The target is a TlpA family protein disulfide reductase from Colwelliaceae bacteria. Proteins of this family are relatives of thioredoxin and use a pair of cysteines to reduce disulfide bonds.

Target sequence: MKLQSICLAASLFLLTISNAFAEQKASSNTPSNIVPDWQLTMQNGEPINWKMFEGKPVILHFWATWCPYCKRLQPKLVELVEKHPEVVLVGISFNEDEDAKPQDVLAERGYTFKTAVNGEEAVRKFGVSGTPTTFFIKRNGEAIFKYTSSDIKDPRLLKATQVIAEK

The starting design, a 77-residue minibinder: DDEEQRPRFLRDLKEEIEVLERELRRLPAIGAAEGIDLDEEDVSGVSPEAAAIMQTYRKLKARRLKFRGDYAELAAQ

Predicted structure:
């Protein structure tokens, strides 16, 4: 009687594990690249937070004012959102030298997109290791492309923008 | 225009190198006034203010090395 009860429990346990594994495997189709939350400030002291962009396609651009590769990439990012006005371009400046004015630098370059300053919290959360680093984020918060180059002719830039712009 | 992208980028890169050169010439005088050895890599046992200056100097030297290398490589093309 004890051996038959153990065998029945073992068989039921194996079936339960198999069903749980299959169910767990099916639910693992959830996107693994959901971007973290972040709360930062702009140069003027106003808050800028990830919540403000929820539900929108976002190009999130990590940069610094001293970075010439960032300066090369930025006109392309602006062009992309001009072609896809539903896509929001947002900067996060970090690793700045003392007295840096990132929002003023964007204005001097002729750009109007907003940038956070002192972005080290977001740098840590996103695992950013250098500038530029640019994420292309769908409306559901999934980052589908991480771009660490400044080649403005890379066809992946337009393709990623089109993908995140889809409803 | 594509024909202007490379000369403009090289010019921008050279301008940043010149900024770095100017800052790296200025920092030793600040270090001497604060009694700081800027070439010392170990910041343990120094004040937070001294450590910040030493780390800035190291950071700017590394940035200059990278940008000079990039400039030389791109200019040779």
């Amino acid at each position: 009687m004890k051996l038959q009860s153990i065998c029945l429990a073992a068989s039921l346990f194996l079936l339960t594990i198999s069903n749980a594994f299959a169910e767990q495997k099916a639910s693992s189709n959830t996107p693994s690249n959901i971007v973290p939350d972040w709360q930062l400030t702009m140069q003027n002291g106003e808050p800028i937070n990830w919540k403000m962009f929820e539900g929108k396609p976002v190009i999130l651009h990590f940069w610094a004012t001293w970075c010439p590769y960032c300066k090369r990439l930025q006109p392309k990012l602006v062009e992309l959102v001009e072609k896809h006005p539903e896509v929001v371009l947002v900067g996060i400046s970090f690793n700045e030298d003392e007295d840096a004015k990132p929002q003023d630098v964007l204005a001097e370059r002729g750009y109007t997109f907003k940038t956070a300053v002192n972005g080290e919290e977001a740098v840590r959360k996103f695992g950013v290791s250098g500038t530029p680093t640019t994420f292309f984020i769908k409306r559901n918060g999934e980052a589908i492309f991480k771009y660490t180059s400044s080649d403005i002719k890379d066809p992946r830039l337009l393709k990623a923008t089109q993908v995140i712009a889809e409803k | 225009d594509d024909e202007e992208q490379r000369p403009r980028f090289l010019r921008d890169l050279k301008e940043e190198i010149e900024v770095l050169e100017r800052e790296l010439r200025r920092l030793p005088a600040i270090g001497a006034a604060e009694g700081i050895d800027l070439d010392e890599e170990d910041v343990s046992g120094v004040s937070p203010e001294a450590a910040a200056i030493m780390q800035t100097y190291r950071k700017l030297k590394a940035r200059r090395l990278k940008f000079r290398g990039d400039y030389a490589e791109l200019a040779a093309q």

The site on the target comprises the helical residues P68, Y69, K71 and R72 and the loop residues W66, N95, E96, D97, I152 and K153. Two binder helices face it. On helix 1, D2 and D12 form salt bridges with target K153 and K71, respectively, while Q5, F9 and E16 pack against the surface. On helix 2, K59 and R63 pair with target D97, F67 rests on target W66 and P68, and D70 hydrogen-bonds to target Y69.

All structures and outcomes here are predictions, with no binding measurements behind them. Each variant makes one substitution in the current lead, the best design so far, and is compared with it.

## Variant 1: Q5D

Binder Q5, early in helix 1, packs against target I152. Replacing it with aspartate is computed to be strongly favorable. D5 keeps the I152 contact and also meets target R72 in a salt bridge, a charge pairing that neutral glutamine cannot offer and the likely source of the gain. This variant becomes the current lead.

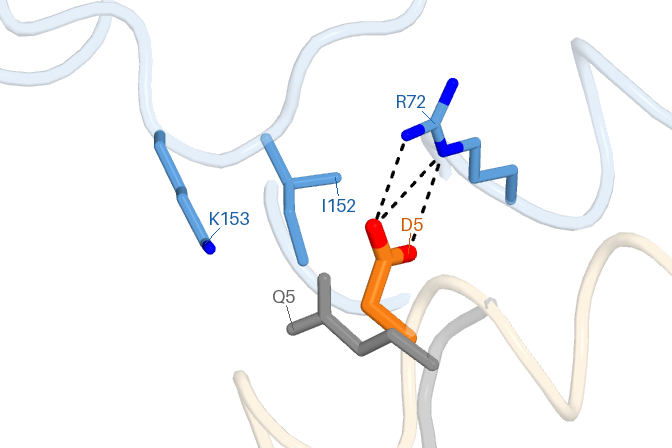
Q5D beside target R72, I152 and K153, with the old side chain in gray, the new one in orange and target residues in blue. Here and below, any dashes link polar atoms that lie close in one sampled model; only those that persist from model to model count as bonds in the text.

## Variant 2: F9H

One turn along the helix, binder F9 lies against target P68, Y69 and R72. Histidine here is computed to be highly unfavorable, and the binder can no longer be placed reliably. Its more polar ring is probably a poor partner for the nonpolar faces of proline and tyrosine.

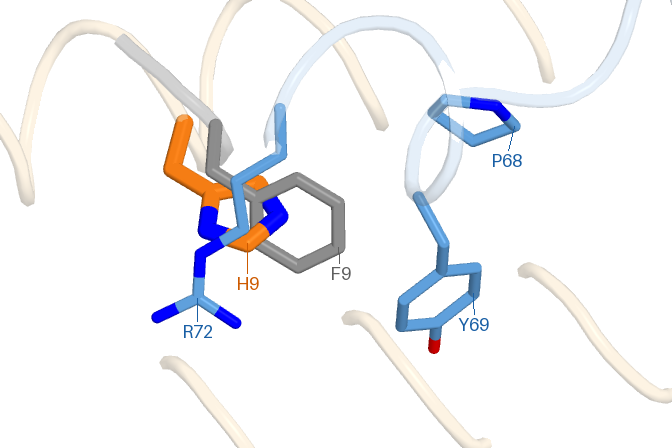
F9H overlaid on the earlier design's pose, with target P68, Y69 and R72.

## Variant 3: F9V

Valine now replaces the phenyl ring that contacts target P68, Y69 and R72. The computed effect is again very unfavorable, with no dependable binding pose. Valine is hydrophobic, but it may be too short to reach the patch, and its β-branching is less suited to a helix.

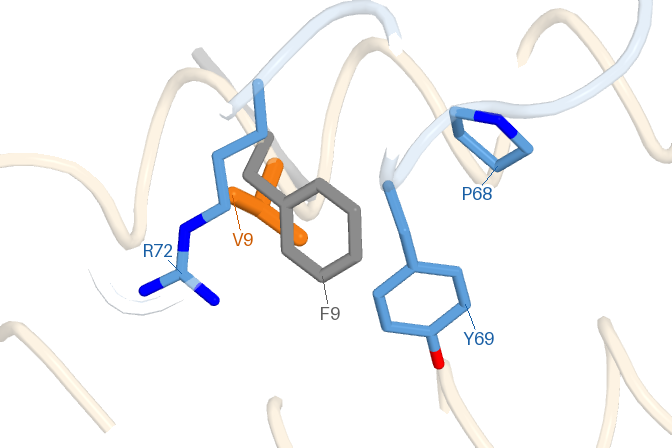
F9V superimposed on the earlier pose, near target P68, Y69 and R72.

## Variant 4: E15Q

Binder E15, on helix 1, has no persistent contact with the target. Exchanging it for glutamine is computed to be essentially neutral, and the current lead keeps E15. Q15 finds no lasting partner either, which suggests that this charge matters little to the interface.

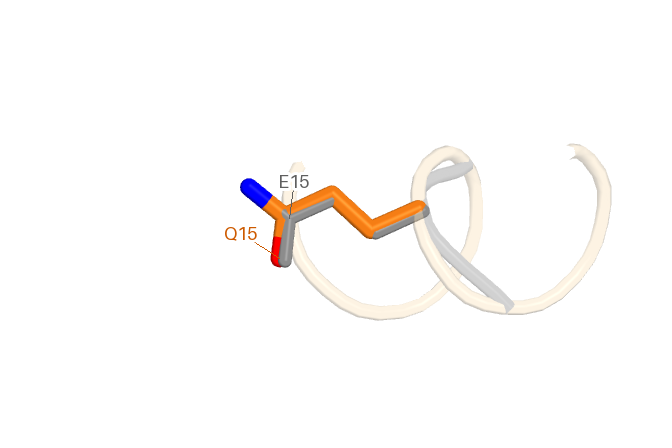
E15Q, with no target residue near enough to be drawn.

## Variant 5: F67L

On helix 2, binder F67 packs against target W66 and P68. A change to leucine is computed to be strongly unfavorable and leaves the binder's placement uncertain. These two target rings may need a broad, flat partner, which leucine cannot supply.

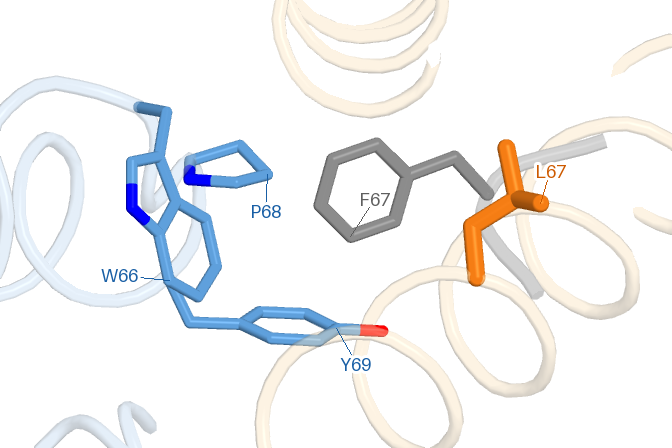
F67L with target W66, P68 and Y69.

## Variant 6: E16I

Isoleucine takes the place of binder E16, a helix 1 residue resting on target W66. This is computed to be unfavorable by a wide margin. The binder shifts, and I16 only grazes target W66 and P68. Glutamate's flexible stem may lie along the tryptophan in a way that a branched side chain cannot, despite its greater hydrophobicity.

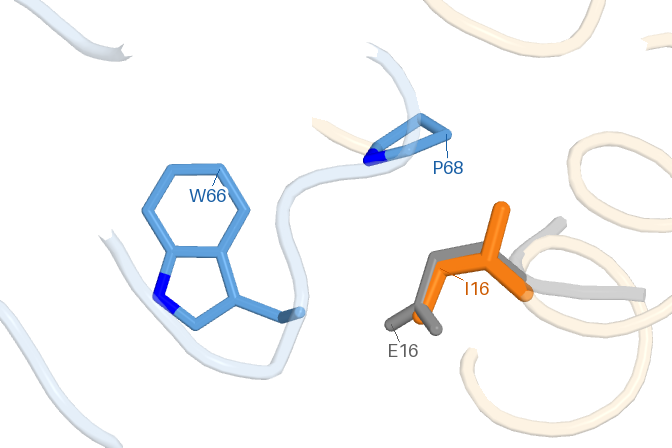
E16I next to target W66 and P68.

## Variant 7: F9Y

Tyrosine adds a hydroxyl to binder F9, which sits against target P68, Y69 and R72. The computed outcome is very unfavorable, and no clear pose emerges. The patch may have neither room for the hydroxyl nor a well-placed hydrogen-bond partner for it.

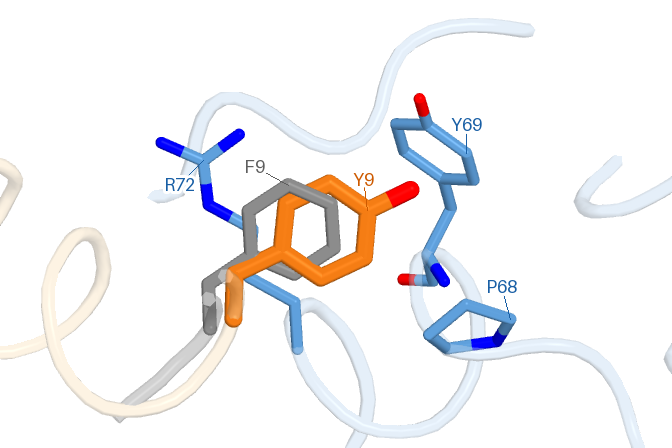
F9Y laid over the earlier pose, with target P68, Y69 and R72.

## Variant 8: V19R

Binder V19, farther along helix 1, makes no consistent target contact. Arginine at this position is computed to be favorable. R19 forms a salt bridge with target D97, and binder E16 gains a contact with target P68. The long, positive side chain probably helps by reaching an acid that valine cannot engage. The current lead now carries Q5D and V19R.

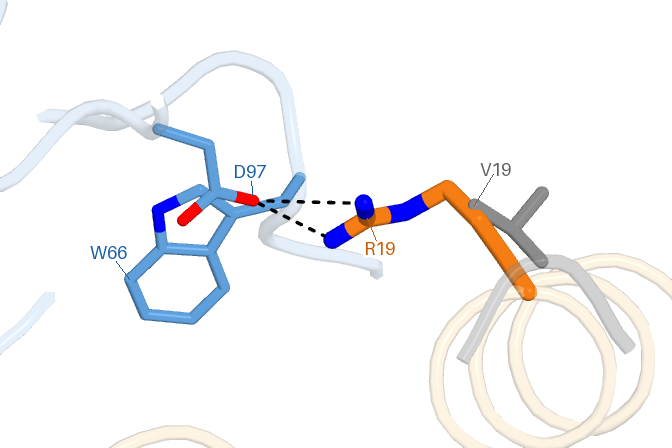
V19R with target W66 and D97.

## Variant 9: R63Y

Binder R63, on helix 2, both lies against target W66 and forms a salt bridge with target D97. Substituting tyrosine is computed to be highly unfavorable, with no well-defined complex. A ring could in principle pack on tryptophan, but it has no positive charge for D97, a plausible reason for the loss.

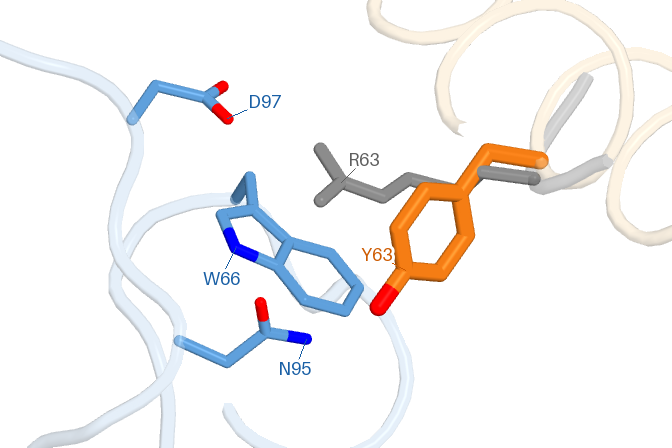
R63Y overlaid on the earlier pose, beside target W66, N95 and D97.

## Variant 10: F67Y

Here a hydroxyl is added to binder F67, the ring on target W66 and P68. The substitution is computed to make little difference, so F67 stays. Y67 retains both contacts and also touches target Y69. Taken with F67L, this suggests that the aromatic ring is what counts at this position.

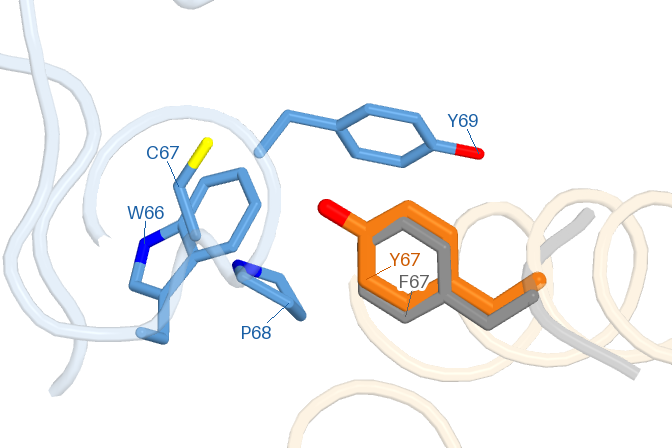
F67Y among target W66, C67, P68 and Y69.

## Variant 11: F9R

Arginine replaces binder F9 opposite target P68, Y69 and R72. The result is computed to be strongly unfavorable, and the binder has no reliable placement. A likely cause is that a positive charge now faces a largely nonpolar patch, close to the target's own positive R72.

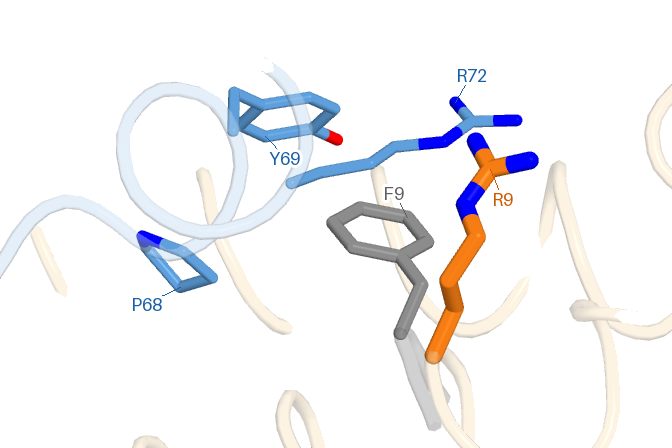
F9R placed on the earlier pose, with target P68, Y69 and R72.

## Variant 12: L13S

In the current lead, L13 on helix 1 contacts target P68. Shortening it to serine is computed to be very unfavorable, leaving the pose undetermined. A small polar residue probably removes hydrophobic cover from the proline, and serine may also weaken the helix.

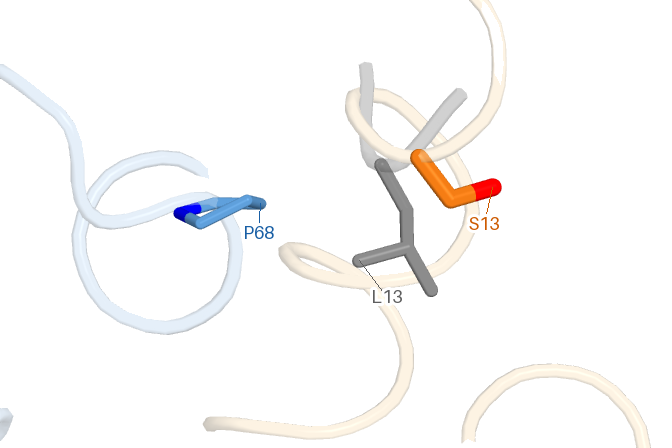
L13S superimposed on the earlier pose, near target P68.

## Variant 13: F9Y

Tyrosine again replaces binder F9 against target P68, Y69 and R72, this time with R19 present. Once more it is computed to be strongly unfavorable. A pose is obtained, but Y9 touches only R72. Binder D5 loses its salt bridge to R72 and its contact with target I152, and binder E16 leaves P68, although binder D2 gains a salt bridge to target K153. The hydroxyl appears to displace the ring and disturb its neighbors along helix 1.

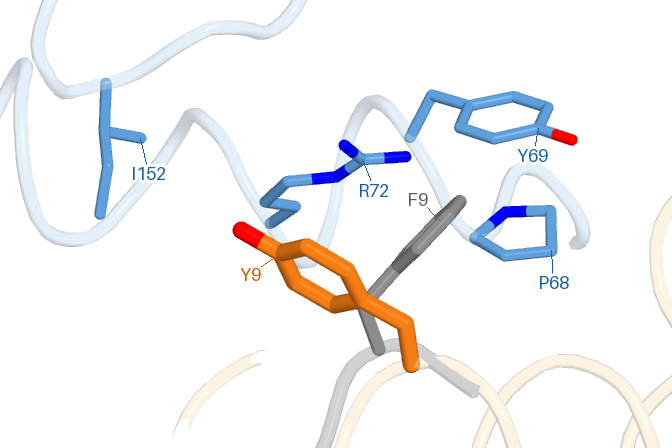
F9Y with target P68, Y69, R72 and I152.

## Variant 14: D5M

Binder D5 touches target I152 and R72 and forms a salt bridge with the latter. Methionine in its place is computed to be unfavorable. M5 keeps only the I152 contact, and a salt bridge gained between binder D2 and target K153 evidently does not compensate. Like the original glutamine, methionine is uncharged, supporting the inference that aspartate's advantage lies in pairing with R72.

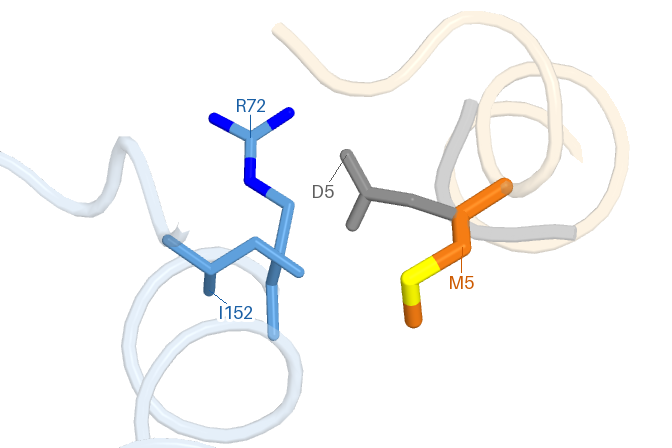
D5M beside target R72 and I152.

## Variant 15: R63M

Methionine replaces binder R63, the partner of target W66 and D97. The computed effect is heavily unfavorable. M63 still rests on W66, but the salt bridge is gone and the binder moves. Together with R63Y, this implies that packing alone is not enough and that the position needs its charge.

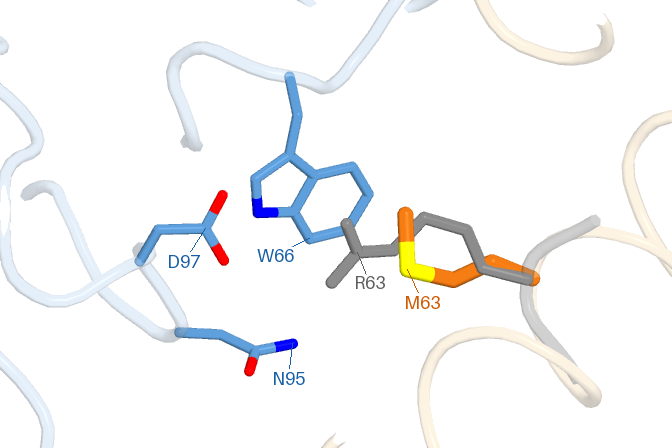
R63M with target W66, N95 and D97.

## Variant 16: F9L

Leucine replaces binder F9 on the patch formed by target P68, Y69 and R72. This is computed to be favorable, and the substitution joins the current lead. L9 keeps all three contacts. Binder L13 and D70 gain packing against Y69, while binder E16 loses its contact with P68. Leucine is nonpolar, longer than valine and less bulky than phenylalanine, so it may fill the patch while letting its neighbors settle closer.

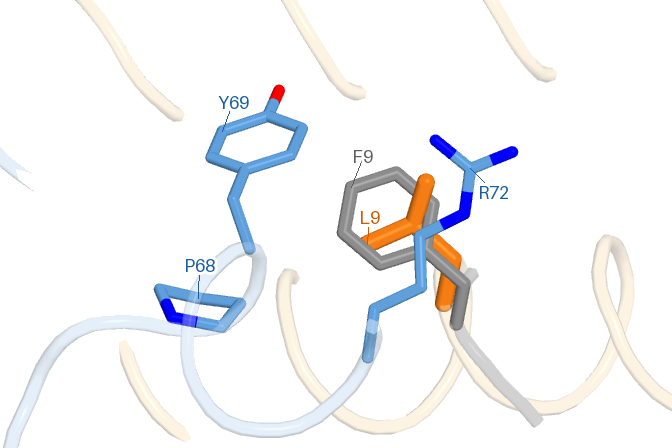
F9L with target P68, Y69 and R72.

## What the target wants from a binder

The best design overall combines Q5D, F9L and V19R. It is computed to be far more favorable than the start, and its interface is predicted with confidence.

Final sequence: DDEEDRPRLLRDLKEEIERLERELRRLPAIGAAEGIDLDEEDVSGVSPEAAAIMQTYRKLKARRLKFRGDYAELAAQ

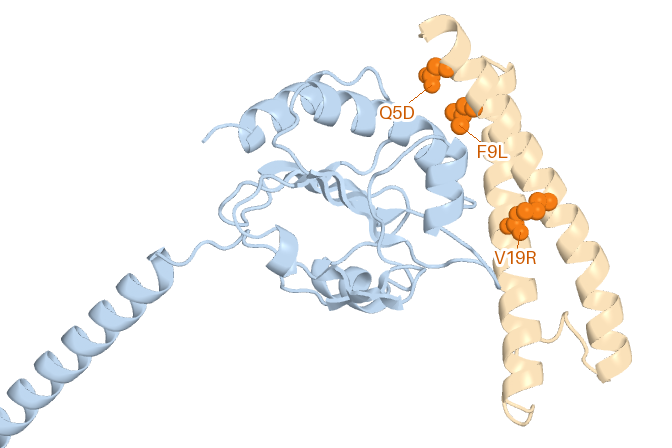
The whole final complex, with the target in pale blue, the binder in pale orange and the side chains changed by Q5D, F9L and V19R as orange spheres.

The predictions favor a closely fitted hydrophobic center over target W66, P68 and Y69, supplied by binder positions 9, 13 and 67. Position 9 does best with leucine, followed by phenylalanine. Position 13 prefers leucine to a small polar residue, and position 67 favors an aromatic ring, either phenylalanine or tyrosine. These preferences are local: leucine helps at 9 and is costly at 67, whereas tyrosine is tolerated at 67 and costly at 9.

Around that center, the predictions favor complementary charges: aspartate at binder position 5 for target R72, and arginines at 19 and 63 for target D97. The final model also pairs binder D2, D12 and K59 with target K153, K71 and D97, respectively, and keeps the hydrogen bond from binder D70 to target Y69, though no variant tests these positions. At binder position 16, glutamate is preferred to isoleucine against target W66, even though it lies near the like charge of D97.

The predictions argue against short, polar or charged side chains at position 9, serine at 13, isoleucine at 16, losing the ring at 67, and removing the charge at 5 or 63.